Designing a minibinder against a TIGR02444 family protein

The target is a TIGR02444 family protein from Cellvibrionales.

Target sequence: MTDSDETPLWLFSLKFYSLEGVRESLLACQDCSGANINIVLFMLWIAPHRRVLSLDEVREIVSLTRSWSKNVVFPLRKIRQSLKKTEEGIVAKDSALLREKIKMLELEAEKIEQRALFEAYDINCIGKLGLETGATAKANLKIYEQLLKAPFPEPNLEFIVETISRGLH

Starting binder sequence: QLSDAQLDELIERFLERLRRAMRGNPDALLALAAPGEDDDDDDDDDDDDGSFWDWVVRQIRQLAKEMQ

Nothing here comes from experiment: the structures and the binding outcomes are all predictions.

1. The first substitutions are D to E at position 45 and R to K at position 61. Binder D45, in a loop, has no steady partner, while R61 on helix 4 sits near the like-charged target R23. Predicted stability is essentially unchanged, so the starting design remains the incumbent. E45 grazes target K84 and K61 stays clear of the target, which suggests that the arginine repulsion costs little.

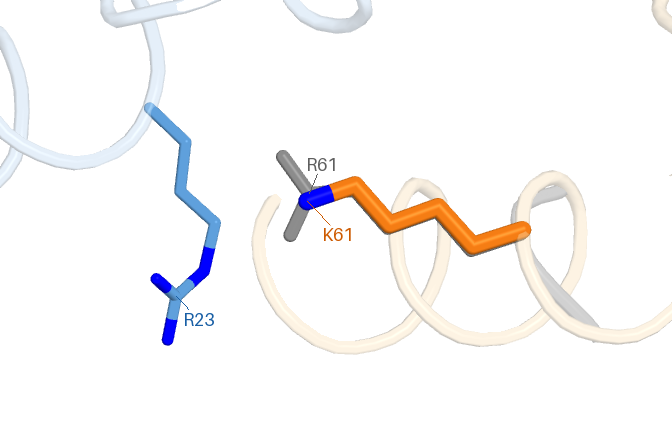
R to K at position 61 beside target R23, with the old side chain gray, the new one orange and the target blue. Each close-up shows one of several predicted models, with close polar atoms joined by dashes; the description keeps to bonds found in a majority of the models.

2. Next come L to Y at position 15, on helix 1, and A to Y at position 33, on helix 2. The old residues rest against target L14 and E100, respectively. The pair is predicted to destabilize the complex. The binder can no longer be placed reliably; crowding by either ring is plausible, but there are no contacts to check.

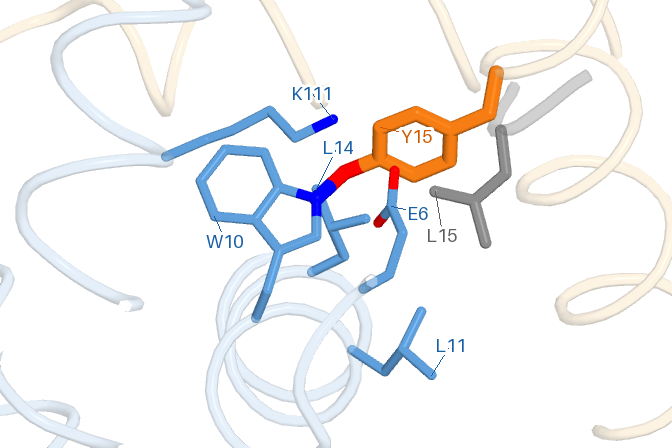
L to Y at position 15, with target E6, W10, L11 and L14.

3. This trial makes M to E at position 22, on helix 1, and A to Q at position 33, where the binder touches target E108 and E100. The predicted effect is neutral, and the incumbent stays. E22 meets target M104 and forms a salt bridge with K111, but repulsion from target E108 may cancel the gain. Q33 keeps the E100 contact, while binder V56 loses target L14.

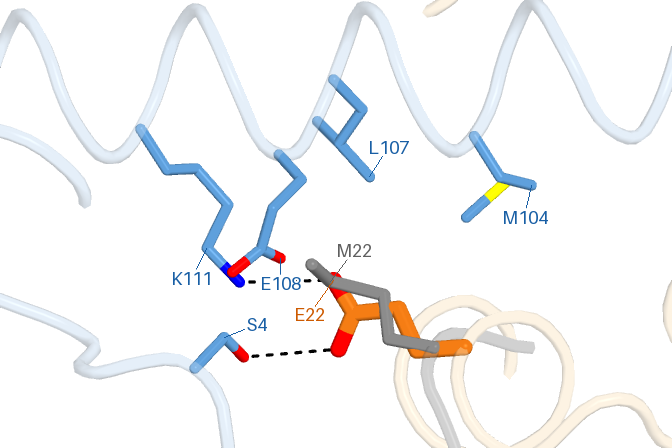
M to E at position 22, with target M104, L107, E108 and K111.

4. Here the substitutions are Q to D at position 1, L to Y at position 7 and A to D at position 21. Binder L7, on helix 1, lies against target K15, while Q1 and A21 only brush target E20 and M104. Together they are predicted to destabilize the complex. No dependable pose emerges, though extra bulk beside K15 or a carboxylate beside the nonpolar M104 could be responsible.

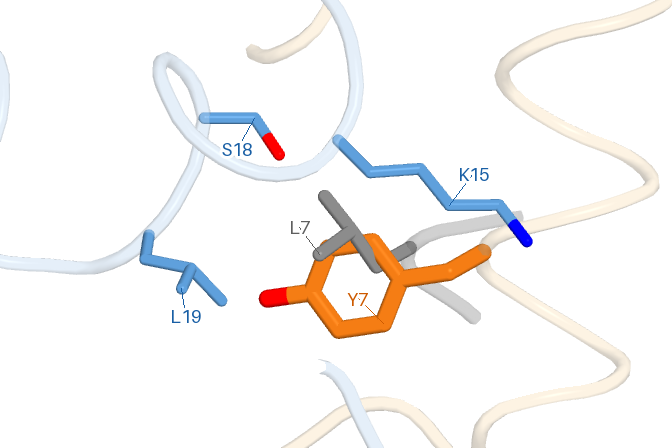
L to Y at position 7, with target K15, S18 and L19.

5. I to M at position 11 is paired with L to I at position 32. Binder I11, on helix 1, covers target L14 and K15, and L32, on helix 2, meets target M104. The prediction is a destabilized complex, with the binder's position uncertain. Both substitutions preserve hydrophobicity, so shape probably matters at one site or both.

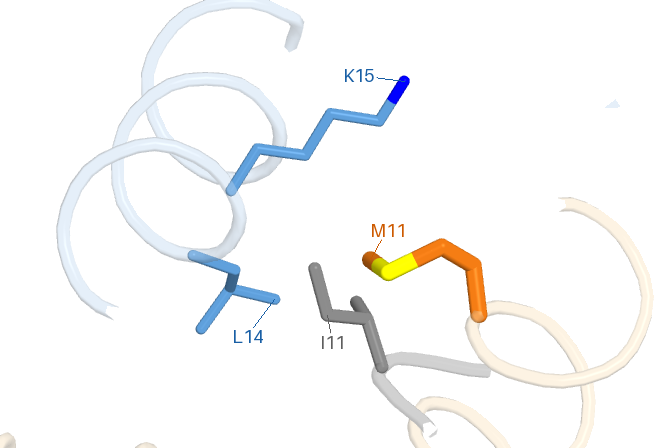
I to M at position 11, with target L14 and K15.

6. This variant carries Q to I at position 1, I to D at position 11 and L to F at position 15. Binder Q1 skims target E20, I11 and L15 share target L14, and I11 also touches target K15. The combination is predicted to destabilize the complex and yields no trustworthy pose. Burying aspartate against a leucine is a likely penalty, although the ring at 15 is also suspect after trial 2.

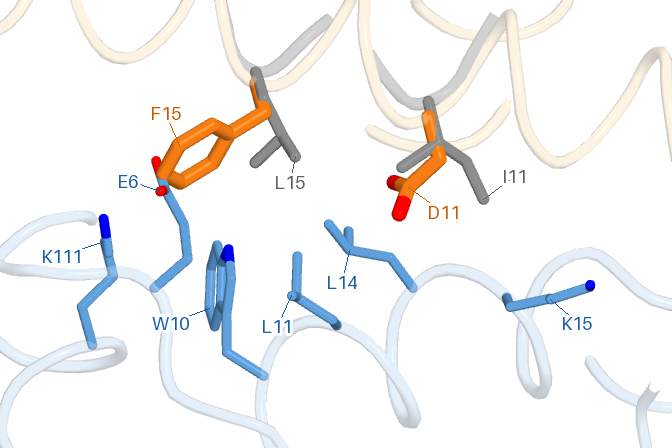
L to F at position 15 and I to D at position 11, laid onto the earlier pose near target W10, L14 and K15.

7. Q to S at position 1 accompanies W to F at position 53. Binder Q1 is peripheral, but W53, on helix 4, nestles among target W10, S13, L14, Y17 and L41. Predicted stability holds level, and neither substitution is kept. F53 reaches the same residues, although binder F14 loses target L14. A smaller aromatic ring apparently suffices in this pocket.

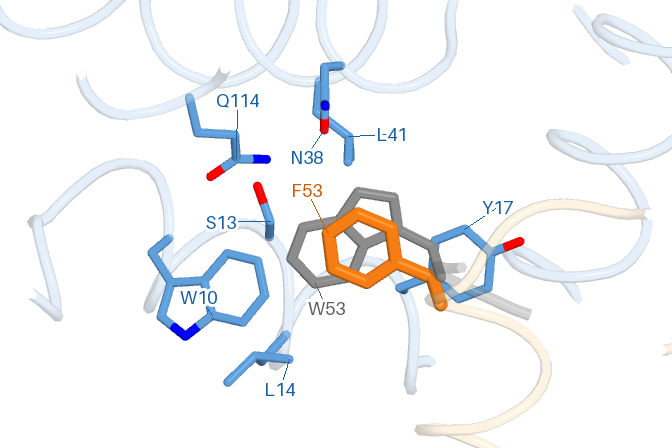
W to F at position 53, among target W10, S13, L14, Y17 and L41.

8. Now A to D at position 21, at the edge of target M104, joins W to R at position 53, in the pocket around target W10 and Y17. These substitutions are predicted to destabilize the complex. The binding mode is unresolved. A charge should suit that largely hydrophobic pocket poorly, but D21 was also present in trial 4 and may contribute.

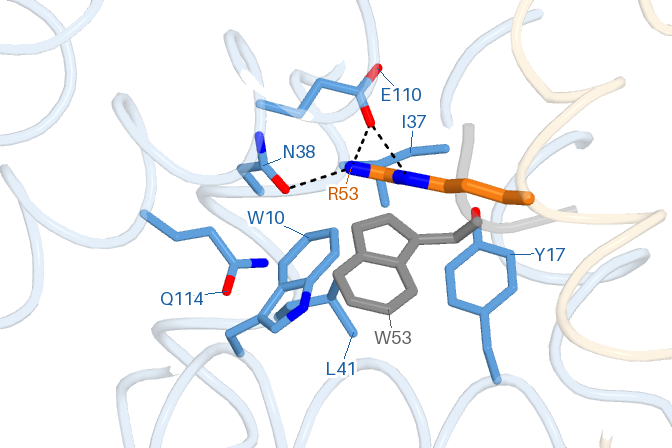
W to R at position 53, with target W10, Y17, I37, N38 and L41.

9. The next pair is L to F at position 32 and S to Y at position 51. Binder L32 leans on target M104, and the loop residue S51 lightly touches target Q30 and I37. The complex is predicted to be about as stable as before, leaving the incumbent in place. Neither ring finds a steady partner, and binder V56 loses target L14, so these particular contacts seem dispensable.

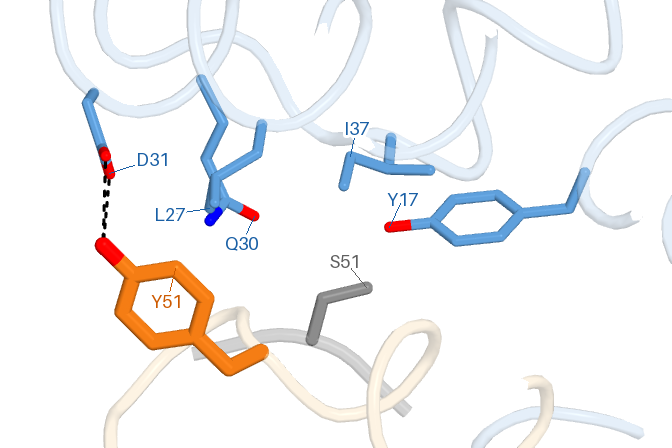
S to Y at position 51, with target Y17, L27, Q30 and I37.

10. D to I at position 45 comes with F to I at position 52. Binder D45 makes no lasting contact, while F52, on helix 4, sits against target W10 and L107. The pair is predicted to stabilize the complex and becomes the incumbent. I52 now lies among target R80, K103, E106, L107 and E110, and I45 remains free. The backbones of binder D48 and D49 hydrogen-bond to target R80 and Q81, and D48 pairs with target R99, although binder V56 leaves target L14. The branched I52 may fit the aliphatic stems of its charged neighbours and draw the loop in, but its effect is not isolated.

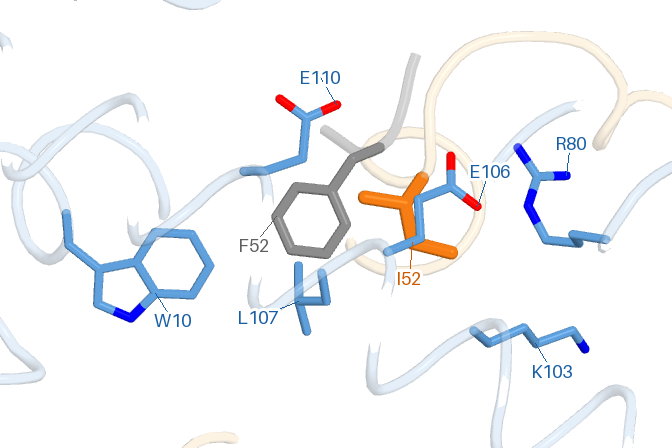
F to I at position 52, with target W10, R80, K103, E106, L107 and E110.

11. This trial introduces D to N at position 4 and S to A at position 51. Binder D4, on helix 1, touches target H169 and hydrogen-bonds to its backbone; S51 makes glancing contact with target Y17, Q30, I37, R77 and R80. A large destabilization is predicted, and no credible pose remains. Losing the aspartate's charge, or a hydroxyl that shapes the loop, might explain it, but the contacts cannot decide.

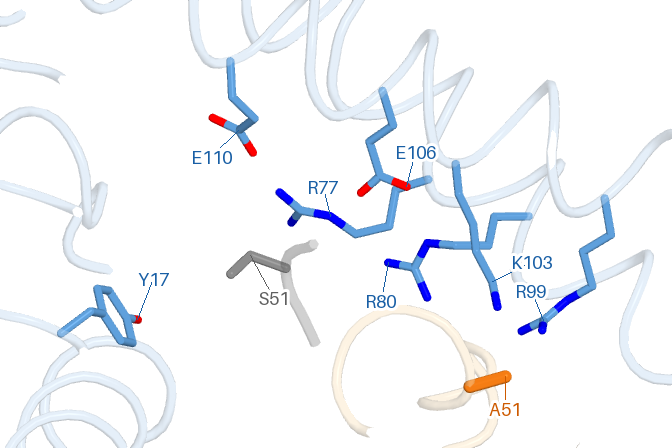
S to A at position 51, laid onto the earlier pose with target Y17, R77 and R80.

12. The substitutions are D to K at position 49, W to Y at position 53 and V to F at position 56. Binder D49 has its backbone bond to target Q81 and a salt bridge with K84, W53 fills its pocket, and V56, on helix 4, now touches target L107. The set is predicted to stabilize the complex greatly, and all of it is carried forward. Y53 contacts target W10, L14, Y17, I37, L41, L107 and E110 and hydrogen-bonds to N38. F56 covers target L14, while K49 disengages. On helix 1, D4, L7 and F14 gain target K15, S18 and L107, respectively, as L18 and M22 release L107. A ring with a satisfied polar tip, backed by fuller packing at 56, probably helps, though no substitution can be credited alone.

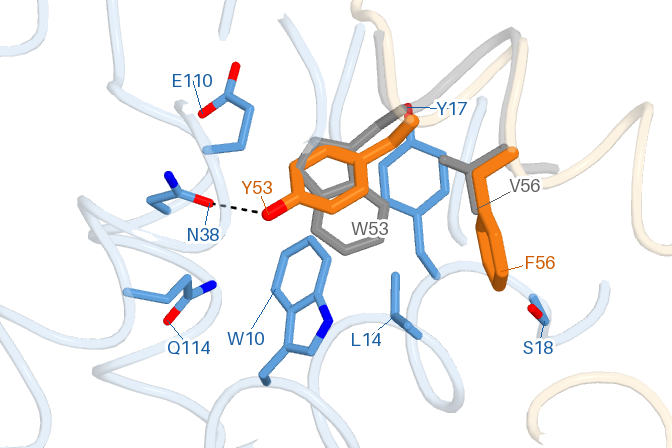
W to Y at position 53 and V to F at position 56, with target W10, L14, Y17 and N38.

13. Q to S at position 1 returns, with V to L at position 57. Binder Q1 grazes target E20, and V57, on helix 4, rests on target Y17. Predicted to stabilize the complex, this pair gives the new incumbent. L57 spans target Y17, S18 and R23, while S1 has no steady partner. Binder D42 gains a salt bridge with target K103, and the G50 backbone bonds to target R77. Leucine's longer reach is the likelier cause, since S1 brought no evident benefit in trial 7.

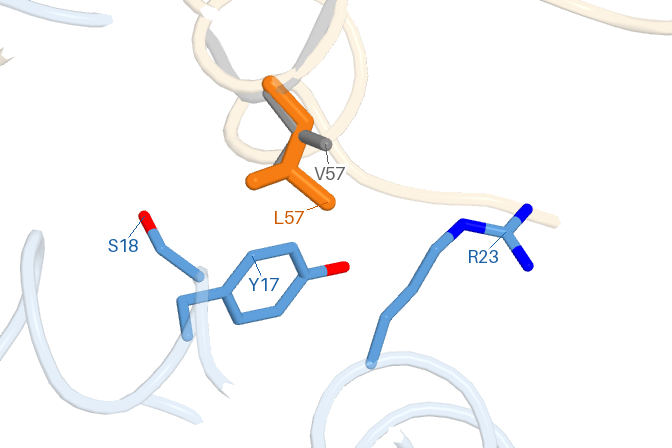
V to L at position 57, with target Y17, S18 and R23.

14. Next are D to A at position 39, Y to F at position 53 and L to D at position 57. Binder D39, on helix 3, is unengaged, Y53 bonds to target N38, and L57 lies across target Y17, S18 and R23. The complex is predicted to be destabilized. A39 stays free, F53 occupies the pocket without the hydrogen bond, and D57 retains only Y17. The bridge from binder D42 to target K103 also goes. The missing hydroxyl, the thinner packing or both could account for the result.

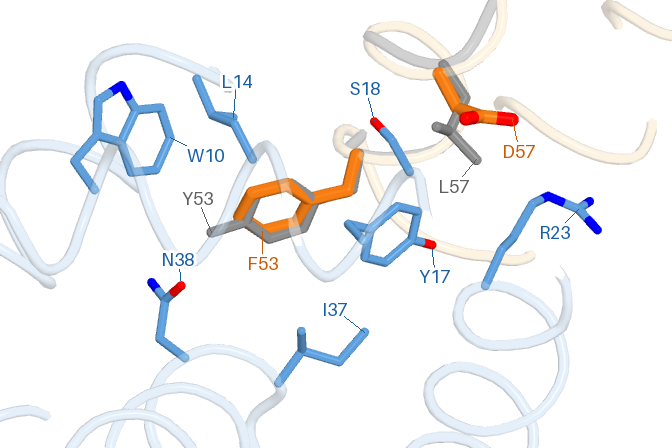
Y to F at position 53 and L to D at position 57, with target Y17, S18, R23 and N38.

15. This variant combines M to A at position 22, D to S at position 40 and F to M at position 56. Binder M22 stretches over target M104, L105 and E108, D40 has no regular contact, and F56 covers target L14. The substitutions are predicted to destabilize the complex severely. A22 scarcely reaches M104, S40 is free, and the D42 salt bridge is lost. M56 touches target W10, L14 and L107, and binder Y53 gains a hydrogen bond to target Q114. The gap at 22 is a plausible cause, though flexible methionine may also replace the ring poorly despite its wider contacts.

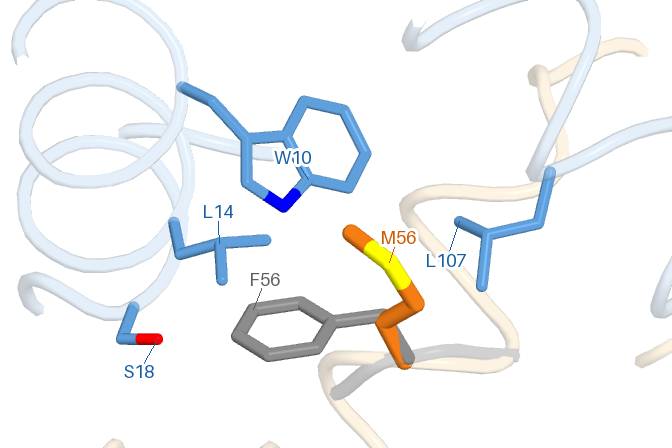
F to M at position 56, with target W10, L14, S18 and L107.

16. R to A at position 23 is tried with D to A at position 39. The binder's R23, on helix 1, just reaches target M1, and D39 has no partner. Predicted stability hardly moves, so the incumbent stays. Neither alanine engages the target, and binder A21 slips off target M104. Both side chains look expendable, which points to positions 53 and 57 for the loss in trial 14.

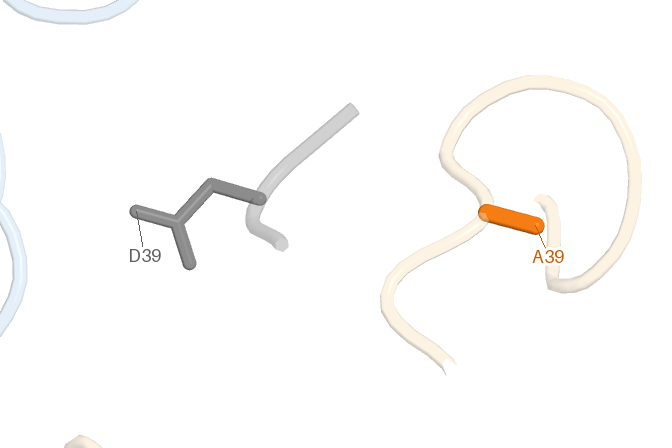
D to A at position 39, with the old binder laid onto the new pose and no target residue close enough to draw.

The best design is the one from trial 13, predicted to form a far more stable complex than the starting binder, with a confidently modelled interface. It carries S1, I45, K49, I52, Y53, F56 and L57.

Final binder sequence: SLSDAQLDELIERFLERLRRAMRGNPDALLALAAPGEDDDDDDDIDDDKGSIYDWFLRQIRQLAKEMQ

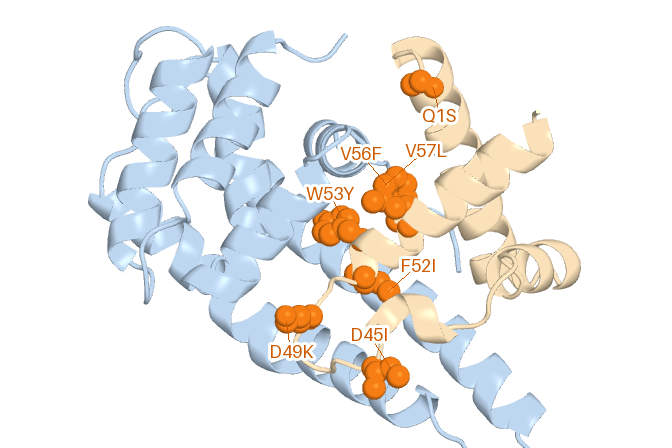
The final complex, with the target pale blue, the binder pale orange and side chains that differ from the start as orange spheres.

The predictions favor a hydrophobic face on binder helix 4. That means a branched aliphatic residue at 52 beside target K103 and L107, and an aromatic ring at 53 in the pocket of target W10, L14 and Y17, preferably tyrosine to reach N38. Phenylalanine at 56 covers target L14, and leucine at 57 extends over target Y17 and S18. These preferences are inferred from substitutions made in groups.

On helix 1, they favor keeping aliphatic L7, I11 and L15 against target L14 and K15, and a long side chain at 22 over target M104. Around this core, the model pairs binder D8, R19 and D54 with target K15, E6 and R23, respectively, and sets the acidic binder D42 and D43 against target K103, R80 and R99. Binder D4 and S51 are safest retained, whereas positions 1, 23, 39, 45 and 61 appear to allow some variation.

The predictions argue against charges at 11, 21, 53 and 57, aromatic rings at 7 and 15, and trimming 22 to alanine. Even conservative substitutions deserve caution where the binder meets the target's hydrophobic surface.